The target is a VOC domain-containing protein from Chloroflexota, possibly just one domain of it.

Target sequence: MIPELEECSMEFSEIAFFTNDVKKMTDYYRRLLGKAPDVADEDMAIFTIGGVSLLIHTNYTTGGSGLAPENHFAFKANDLDAACAQLVEQGLSLEVTPRDFDWGRSAYLRDPDGQLIELSQK

Starting nanobody, numbered sequentially along the chain: QVQLVESGGGLVQAGDSLRLACAASGITPSVYSIGWFRQAPGKEREYIARIKLSDGKTYYADSVKGRYTISRDNAKNTAYLQMNSLKPEDTANYYCAALDMYPSDRLLSYSFYWGQGTQVTVSS

Here is the predicted structure of the unmutated complex.
């Protein structure tokens, strides 16, 4: 029996890019999208396109680990824990299982090419 | 959690001034900025102004630059939008918004928190 194609109960919510030149990236996307960002300063910009956020942010290092932020995609799930349990049943591996962070409940995984994906509780 | 309550909207005539207030509660160190957006009927929500909490710097959209001033009081619980030389095209529902940011290793997460809005109507 062919595994049932998972109907997405998640919504694509964000793309995040980290850069050493926020002004150049912001100017590029302002021209590409033909609109001003919702937020812009020397450290970051946020554009909203069809309900999806494009974040552009300066690189930084936090905490003791020294790991730089990574470009990533984000989806919001109505029930994060159930969604993650179903994904694991379908053979996906989570890098971080659902847990509470200061910003809310999230989980993380990577696609086969290593792109970081955030799943967050709506 | 950040909660925002706007006040000060109303009906005014072209050329008048208004001062909007955004009373904030639950502000934490993760709140990056407080700002104002507006939405006219049938139009997309438009950024107006914001103040960065770490250093007090202010930022304005070109459409209102020179006419609007954002500020906050010394207690840092209320942001104000002073709107001068109002025009009929400034008619909109005005929303206060807080941008809450969580930098961490590998990842940056953020959320907008929105007030319910206050209506400004500018008659010709």
């Amino acid at each position: 029996m062919i595994p049932e194609l998972e109907e997405c109960s998640m919504e694509f919510s964000e793309i995040a890019f980290f850069t050493n030149d926020v002004k150049k990236m912001t100017d590029y996307y302002r021209r590409l999208l033909g609109k001003a960002p919702d937020v812009a300063d020397e450290d970051m910009a946020i554009f909203t396109i069809g309900g999806v956020s494009l974040l552009i942010h300066t690189n930084y290092t936090t905490g003791g680990s020294g790991l730089a932020p990574e470009n990533h995609f984000a989806f919001k799930a109505n029930d994060l824990d159930a969604a993650c349990a179903q994904l694991v049943e379908q053979g996906l591996s989570l890098e971080v299982t659902p847990r509470d962070f200061d910003w809310g409940r999230s989980a993380y995984l990577r696609d086969p090419d290593g792109q970081l994906i955030e799943l967050s509780q709506k | 959690q950040v909660q925002l309550v706007e006040s000060g909207g109303g009906l005014v005539q072209a050329g008048d001034s208004l001062r909007l207030a955004c009373a904030a509660s639950g502000i934490t160190p993760s709140v990056y900025s407080i700002g104002w957006f507006r939405q006219a009927p049938g139009k997309e929500r438009e950024y107006i102004a914001r103040i960065k909490l770490s250093d007090g710097k202010t930022y304005y959209a070109d459409s209102v630059k020179g006419r609007y001033t954002i500020s906050r009081d010394n207690a840092k619980n209320t942001a104000y939008l002073q709107m001068n030389s109002l025009k009929p095209e400034d008619t909109a529902n005005y929303y206060c918004a807080a941008l809450d940011m969580y930098p961490s290793d590998r990842l940056l997460s953020y959320s907008f928190y929105w007030g319910q809005g206050t209506q400004v109507t500018v008659s010709s």

All structures and binding effects here are computed predictions, with no experimental measurement behind them.

What happens on changing the binder's arginine 106 to glycine? In the CDR3 loop, Arg106 lies against target Leu67 and Glu70, shares a backbone hydrogen bond with Glu70, and forms a salt bridge with Glu95, though near the like-charged Arg110.

Prediction: The replacement is predicted to destabilize the complex, and the starting design stays. No reliable pose emerges; losing the salt bridge and loosening the backbone may both contribute.

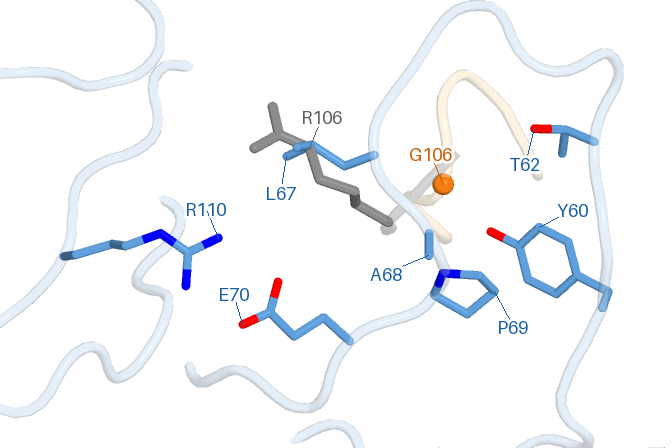
Arginine 106 to glycine near target Leu67, Glu70 and Arg110, with the old side chain gray, the new orange and the target's residues blue. Each close-up shows one of several predicted models, with close polar atoms joined by dashes; a bond that most other predictions lack is treated as absent in the text.

How does the binder fare with serine 104 to threonine and tyrosine 110 to lysine? Both are in CDR3: Ser104's backbone hydrogen-bonds to target Tyr60, while Tyr110 rests on target Glu14, Ile46 and Leu55 and hydrogen-bonds to Ser53.

Prediction: This design is predicted to bind worse and is dropped. Its placement is uncertain. Lysine may cover the greasy patch less well than a ring, but the replacements cannot be judged separately.

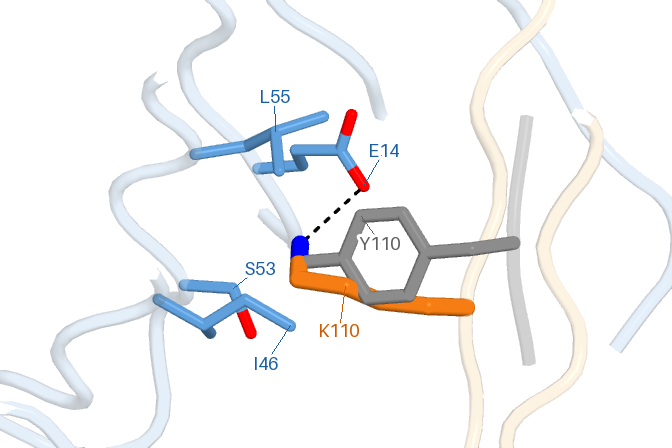
Tyrosine 110 to lysine beside target Glu14, Ile46, Ser53 and Leu55.

What about tyrosine 102 to tryptophan, also in CDR3? Tyr102 touches target Asp102 and Trp103 and hydrogen-bonds to that aspartate's backbone.

Prediction: A predicted gain makes this the best design so far. Trp102 keeps both neighbors, although the hydrogen bond goes and binder Leu99 leaves target Met44. The broader ring probably covers this surface better.

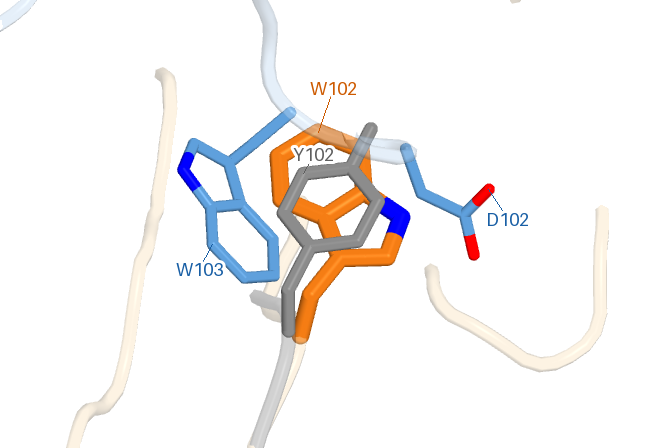
Tyrosine 102 to tryptophan beside target Asp102 and Trp103.

With Trp102 in place, what follows from tyrosine 59 to histidine and aspartate 105 to threonine? Tyr59, in CDR2, contacts target Asp41 and hydrogen-bonds to Glu42. Asp105, in CDR3, hydrogen-bonds to target Thr62 and Ser65 and touches Leu67.

Prediction: The predicted loss is large, so neither is kept. The model finds no dependable pose. Hydrogen bonds may be disrupted at either site, and their shares are unknown.

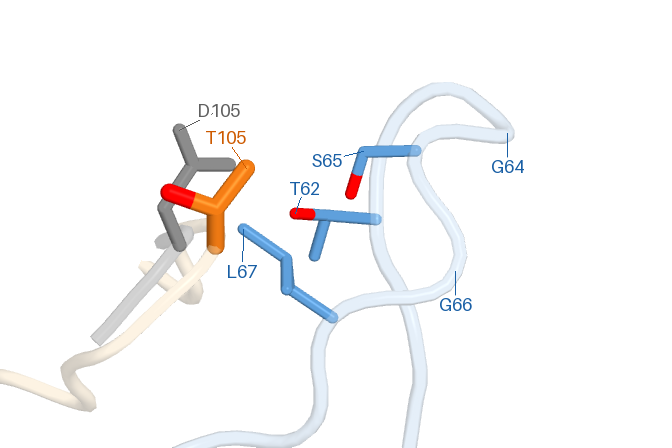
Aspartate 105 to threonine near target Thr62, Ser65 and Leu67.

What does tyrosine 110 to arginine do? The binder's ring here covers target Glu14, Ile46 and Leu55, with its hydroxyl bonded to Ser53.

Prediction: By the model, the design is far less likely to bind and is set aside. It has no trustworthy pose. Arginine could in principle pair with target Glu14, but this result and the lysine design suggest that an uncharged ring suits the partly hydrophobic patch better.

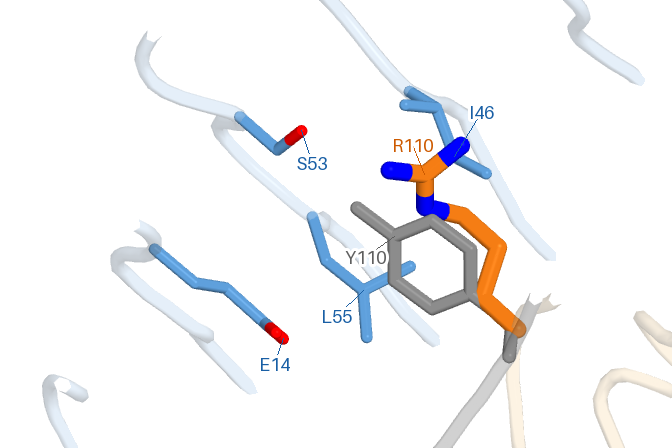
Tyrosine 110 to arginine, laid onto the earlier design's pose, near target Glu14, Ile46, Ser53 and Leu55.

What comes of arginine 50 to tryptophan with methionine 101 to asparagine? Arg50, in CDR2, touches target Val39, hydrogen-bonds to Ala40's backbone and forms a salt bridge with Asp41. Met101, in CDR3, leans on target Met44.

Prediction: The pair is predicted to destabilize the complex greatly and is discarded. The binder cannot be placed with confidence. Removing a charge pair or making a hydrophobic contact polar could each be responsible.

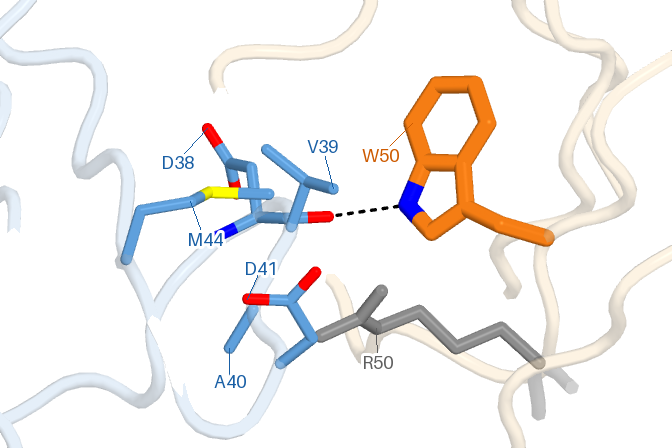
Arginine 50 to tryptophan near target Val39, Ala40 and Asp41.

How about serine 104 to glutamine? Binder Ser104 now touches target Trp103 and still hydrogen-bonds to Tyr60 through its backbone.

Prediction: Much worse binding is predicted, so serine stays. Without a reliable pose the cause is unclear; a flexible polar chain may be a poor partner for these aromatic neighbors.

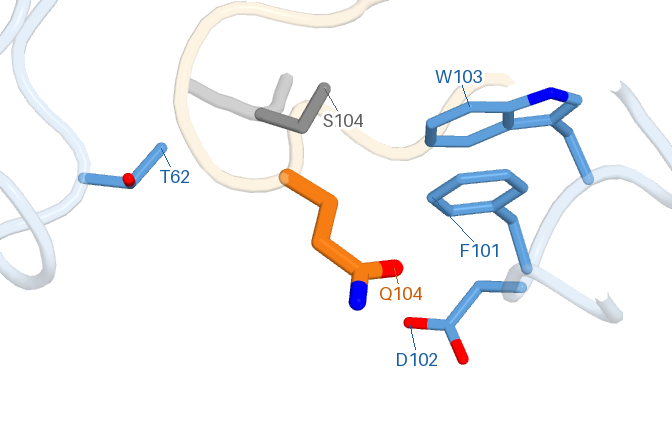
Serine 104 to glutamine near target Phe101, Asp102 and Trp103.

And proline 103 to tyrosine with serine 104 to tyrosine? In CDR3, Pro103 sits against target Tyr60, and Ser104 contacts target Tyr60 and Trp103.

Prediction: Together they are predicted to stabilize the complex, giving a new best design so far. Binder Tyr103 meets target His57 and Tyr60, hydrogen-bonding to the histidine. Binder Tyr104 lies on target Phe101 and Trp103 and hydrogen-bonds to Arg99. Ring packing plausibly outweighs the backbone hydrogen bonds lost at binder positions 104, 106 and 107, though neither tyrosine can be credited alone.

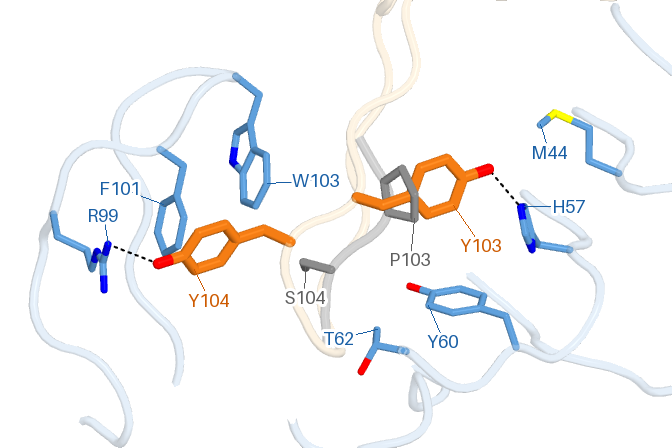
Proline 103 to tyrosine and serine 104 to tyrosine among target His57, Tyr60, Arg99, Phe101 and Trp103.

In this loop, what is the effect of arginine 106 to glycine? Binder Arg106 still touches target Leu67 and pairs with Glu95 near Arg110, but lacks its backbone bond to Glu70.

Prediction: Predicted binding is essentially unchanged, and the replacement is not adopted. Gly106 only grazes the target's loop from Leu67 to Glu70. Arginine may matter less now that the loop is held differently, so a replacement's effect can depend on its neighbors.

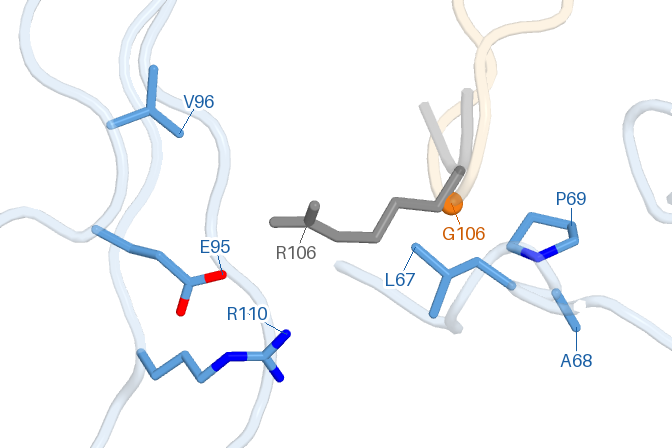
Arginine 106 to glycine near target Leu67, Glu95 and Arg110.

What if arginine 106 to glycine comes with serine 109 to proline? Arg106 contacts target Leu67 and Glu95, while Ser109, also in CDR3, touches target Trp103.

Prediction: This brings a large predicted loss and is not kept. Gly106 makes only faint contact, and Pro109 still touches target Trp103. Since glycine alone is neutral here, proline seems costly in this combination, perhaps by constraining the backbone. The contacts, which include newly gained hydrogen bonds, do not explain it.

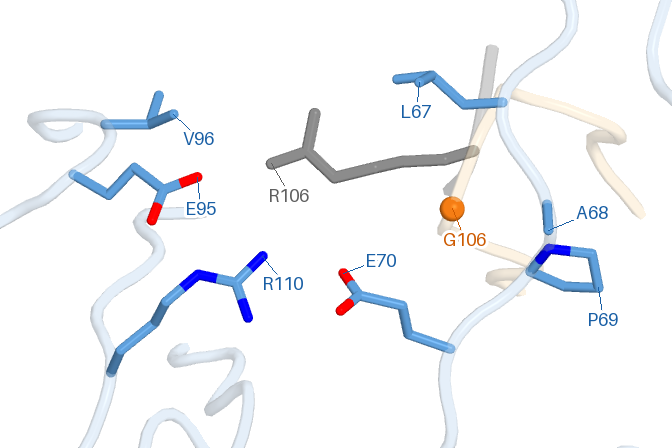
Arginine 106 to glycine near target Leu67, Glu70, Glu95 and Arg110.

What results from aspartate 100 to glutamine, aspartate 105 to leucine and arginine 106 to glycine? Within CDR3, Asp100 has no lasting target contact, Asp105 hydrogen-bonds to target Ser65, and Arg106 contacts target Leu67 and Glu95.

Prediction: The design is predicted to bind better, and all three enter the best design so far. Gln100 still has no steady partner, and Leu105 brushes target Thr62, Ser65 and Leu67. The backbones of Gly106 and binder Leu107 hydrogen-bond to target Tyr60, and binder Leu108 gains contact with target Leu55. The loop may settle more snugly with these charges gone, but the gain belongs to the set.

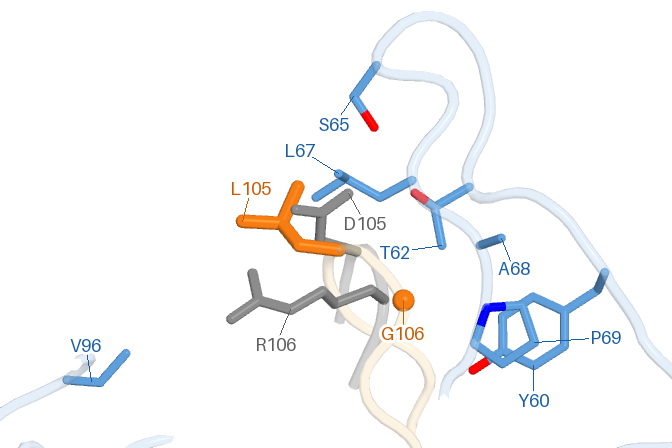
Aspartate 105 to leucine and arginine 106 to glycine near target Tyr60, Thr62, Ser65 and Leu67.

How do tyrosine 32 to aspartate and leucine 107 to serine fare? Tyr32, in CDR1, hydrogen-bonds to target Asp41 and touches Met44. Leu107, in CDR3, lies against target Trp103 and Tyr108, its backbone bonded to Tyr60.

Prediction: The model makes binding far less likely, and both are dropped. Asp32 holds no steady contact, while Ser107 trades its aromatic neighbors for a hydrogen bond to target His72. Repulsion between Asp32 and target Asp41 may add to the lost packing.

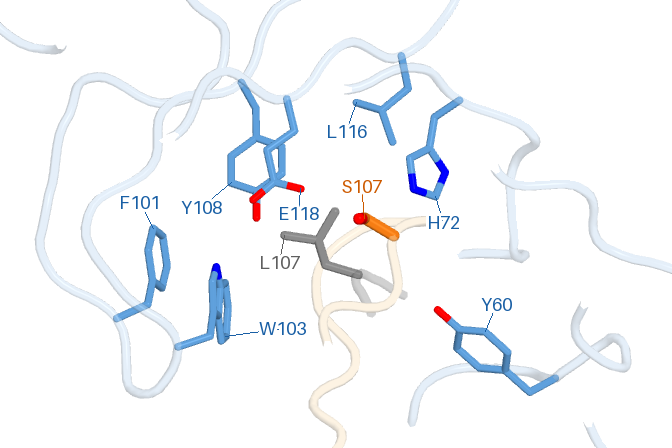
Leucine 107 to serine among target Tyr60, His72, Trp103 and Tyr108.

What happens with tryptophan 102 to tyrosine, the starting residue? Binder Trp102 rests on target Asp102 and Trp103.

Prediction: The result is a predicted loss, so tryptophan remains. Tyrosine touches the same residues without recovering its original hydrogen bond. Comparisons in both directions now suggest that the larger ring fits better.

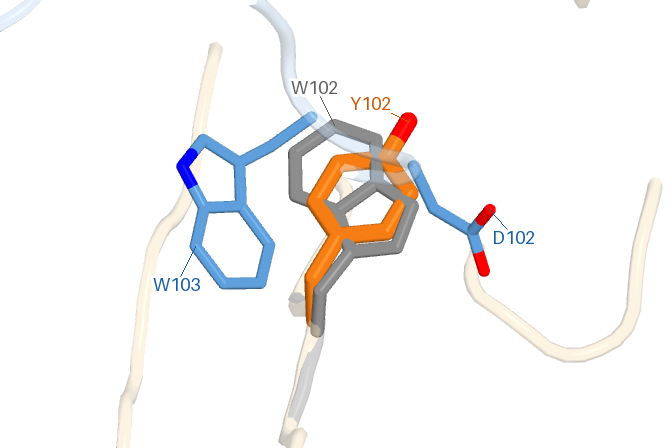
Tryptophan 102 to tyrosine beside target Asp102 and Trp103.

What about leucine 107 to serine, serine 109 to proline and serine 111 to lysine, all in CDR3? Leu107 contacts target Tyr60, Trp103 and Tyr108, Ser109 touches target Trp103, and Ser111 has no steady partner.

Prediction: Binding is predicted to stay about level, and the best design so far stands. Ser107 keeps the backbone bond to target Tyr60 and touches His72, Pro109 meets target Trp103, and Lys111 finds no partner. Binder Tyr104 and Leu105 reach target Tyr108, perhaps offsetting lost contacts. Proline at 109 thus appears tolerable in some settings.

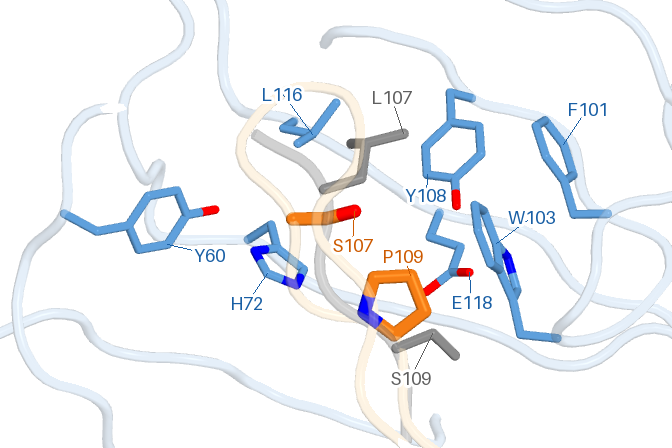
Leucine 107 to serine and serine 109 to proline near target Tyr60, His72, Trp103 and Tyr108.

How does leucine 99 to isoleucine compare? This CDR3 leucine nestles against target Met44 and Ile46.

Prediction: It is predicted to destabilize the complex, and leucine is retained. Ile99 keeps target Met44 but exchanges Ile46 for Val39. The two side chains are equal in size, so the position of the branch probably matters.

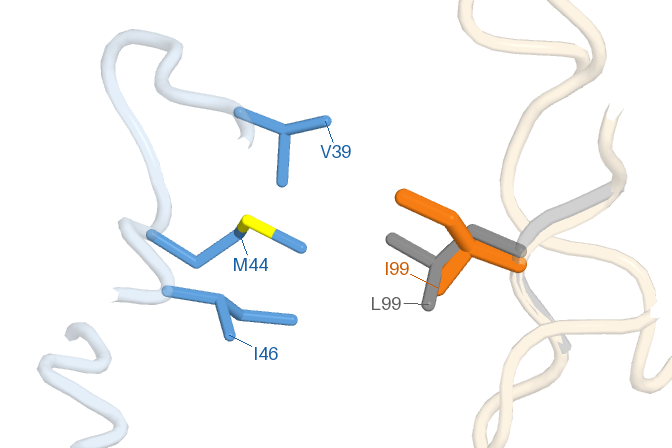
Leucine 99 to isoleucine among target Val39, Met44 and Ile46.

What follows from valine 31 to threonine, glycine 56 to aspartate and leucine 107 to serine? Val31 in CDR1 and Gly56 in CDR2 make no persistent target contact; Leu107 contacts target Tyr60, Trp103 and Tyr108.

Prediction: The design is predicted to bind much worse and is left behind. Thr31 and Asp56 gain no partners, and Ser107 hydrogen-bonds to target Tyr60 and His72. Binder Tyr32 loses target Asp41 and Met44, suggesting a shift that cannot be assigned to one replacement.

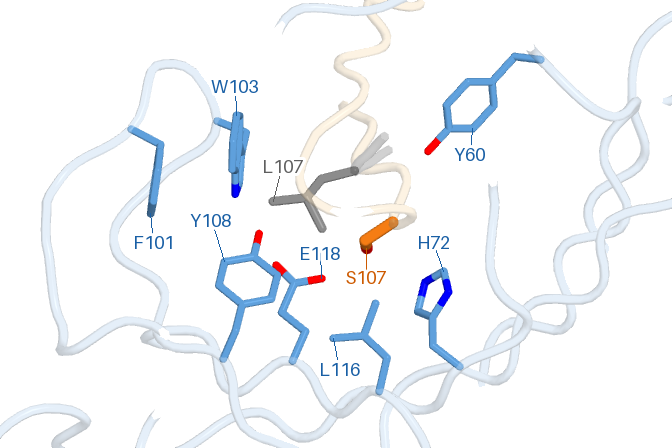
Leucine 107 to serine near target Tyr60, His72, Trp103 and Tyr108.

And valine 31 to threonine, lysine 52 to arginine and leucine 107 to serine? Val31 has no steady contact, Lys52 in CDR2 forms a salt bridge with target Asp43, and Leu107 contacts target Tyr60, Trp103 and Tyr108.

Prediction: Binding becomes less likely by the model, so none is carried forward. Thr31 remains unpartnered, Arg52 preserves the salt bridge, and Ser107 hydrogen-bonds to target His72 in place of Tyr60. Binder Tyr32 again loses its hold on the target, which may contribute.

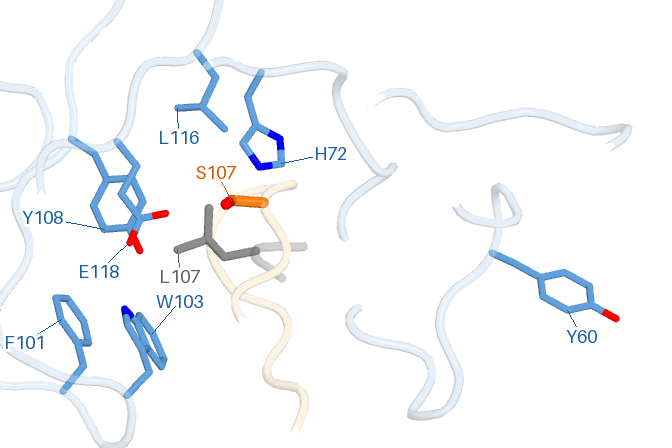
Leucine 107 to serine among target Tyr60, His72, Trp103 and Tyr108.

What does tyrosine 32 to phenylalanine do? Binder Tyr32 lies against target Asp41 and Met44 and hydrogen-bonds to the aspartate.

Prediction: A large predicted loss leaves tyrosine in place. Phe32 keeps no steady target contact. Only a hydroxyl is removed, so its bond to target Asp41 probably holds the ring in position.

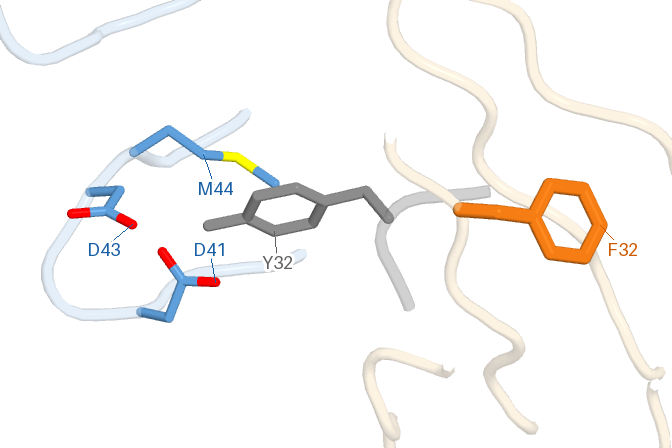
Tyrosine 32 to phenylalanine near target Asp41, Asp43 and Met44.

The best design overall carries Gln100, Trp102, Tyr103, Tyr104, Leu105 and Gly106, all in CDR3. It is predicted to bind far better than the start, with moderate confidence in the modelled interface.

Final sequence: QVQLVESGGGLVQAGDSLRLACAASGITPSVYSIGWFRQAPGKEREYIARIKLSDGKTYYADSVKGRYTISRDNAKNTAYLQMNSLKPEDTANYYCAALQMWYYLGLLSYSFYWGQGTQVTVSS

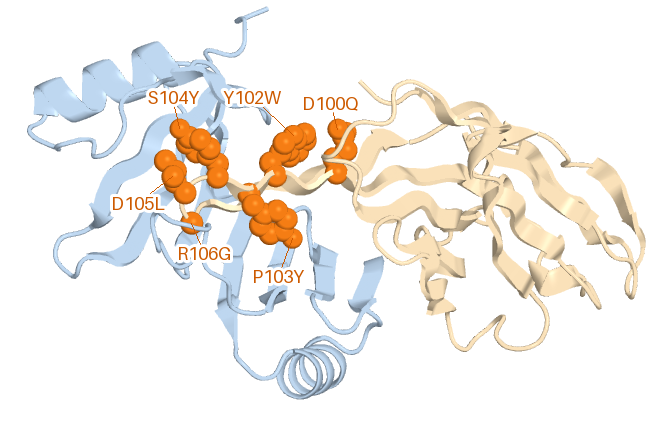
The whole final complex, with the target pale blue, the binder pale orange and side chains that differ from the start as orange spheres.

For this target, the predictions favor an aromatic, hydrophobic CDR3. Binder position 102 prefers tryptophan against target Asp102 and Trp103. Tyrosines at 103 and 104, favored as a pair, cover target His57, Tyr60, Phe101 and Trp103. Leu99 and Tyr110 suit the patch around target Ile46, while the untested Leu108 contacts target Phe18, Leu55 and His57. Gln100, Leu105 and Gly106 are favored as a group, with the backbone at 106 and 107 bonded to target Tyr60.

At the target's acidic stretch from Asp41 to Asp43, the predictions favor hydrogen-bond donors and positive charges. Tyr32 has the clearest support, with Arg50, Lys52 and Tyr59 supplying further modelled contacts.

The predictions argue against removing the hydroxyl at binder position 32, a positive charge at 110, glutamine at 104 and isoleucine at 99. Serine at 107 and proline at 109 appear only in combinations, none of which improves predicted binding.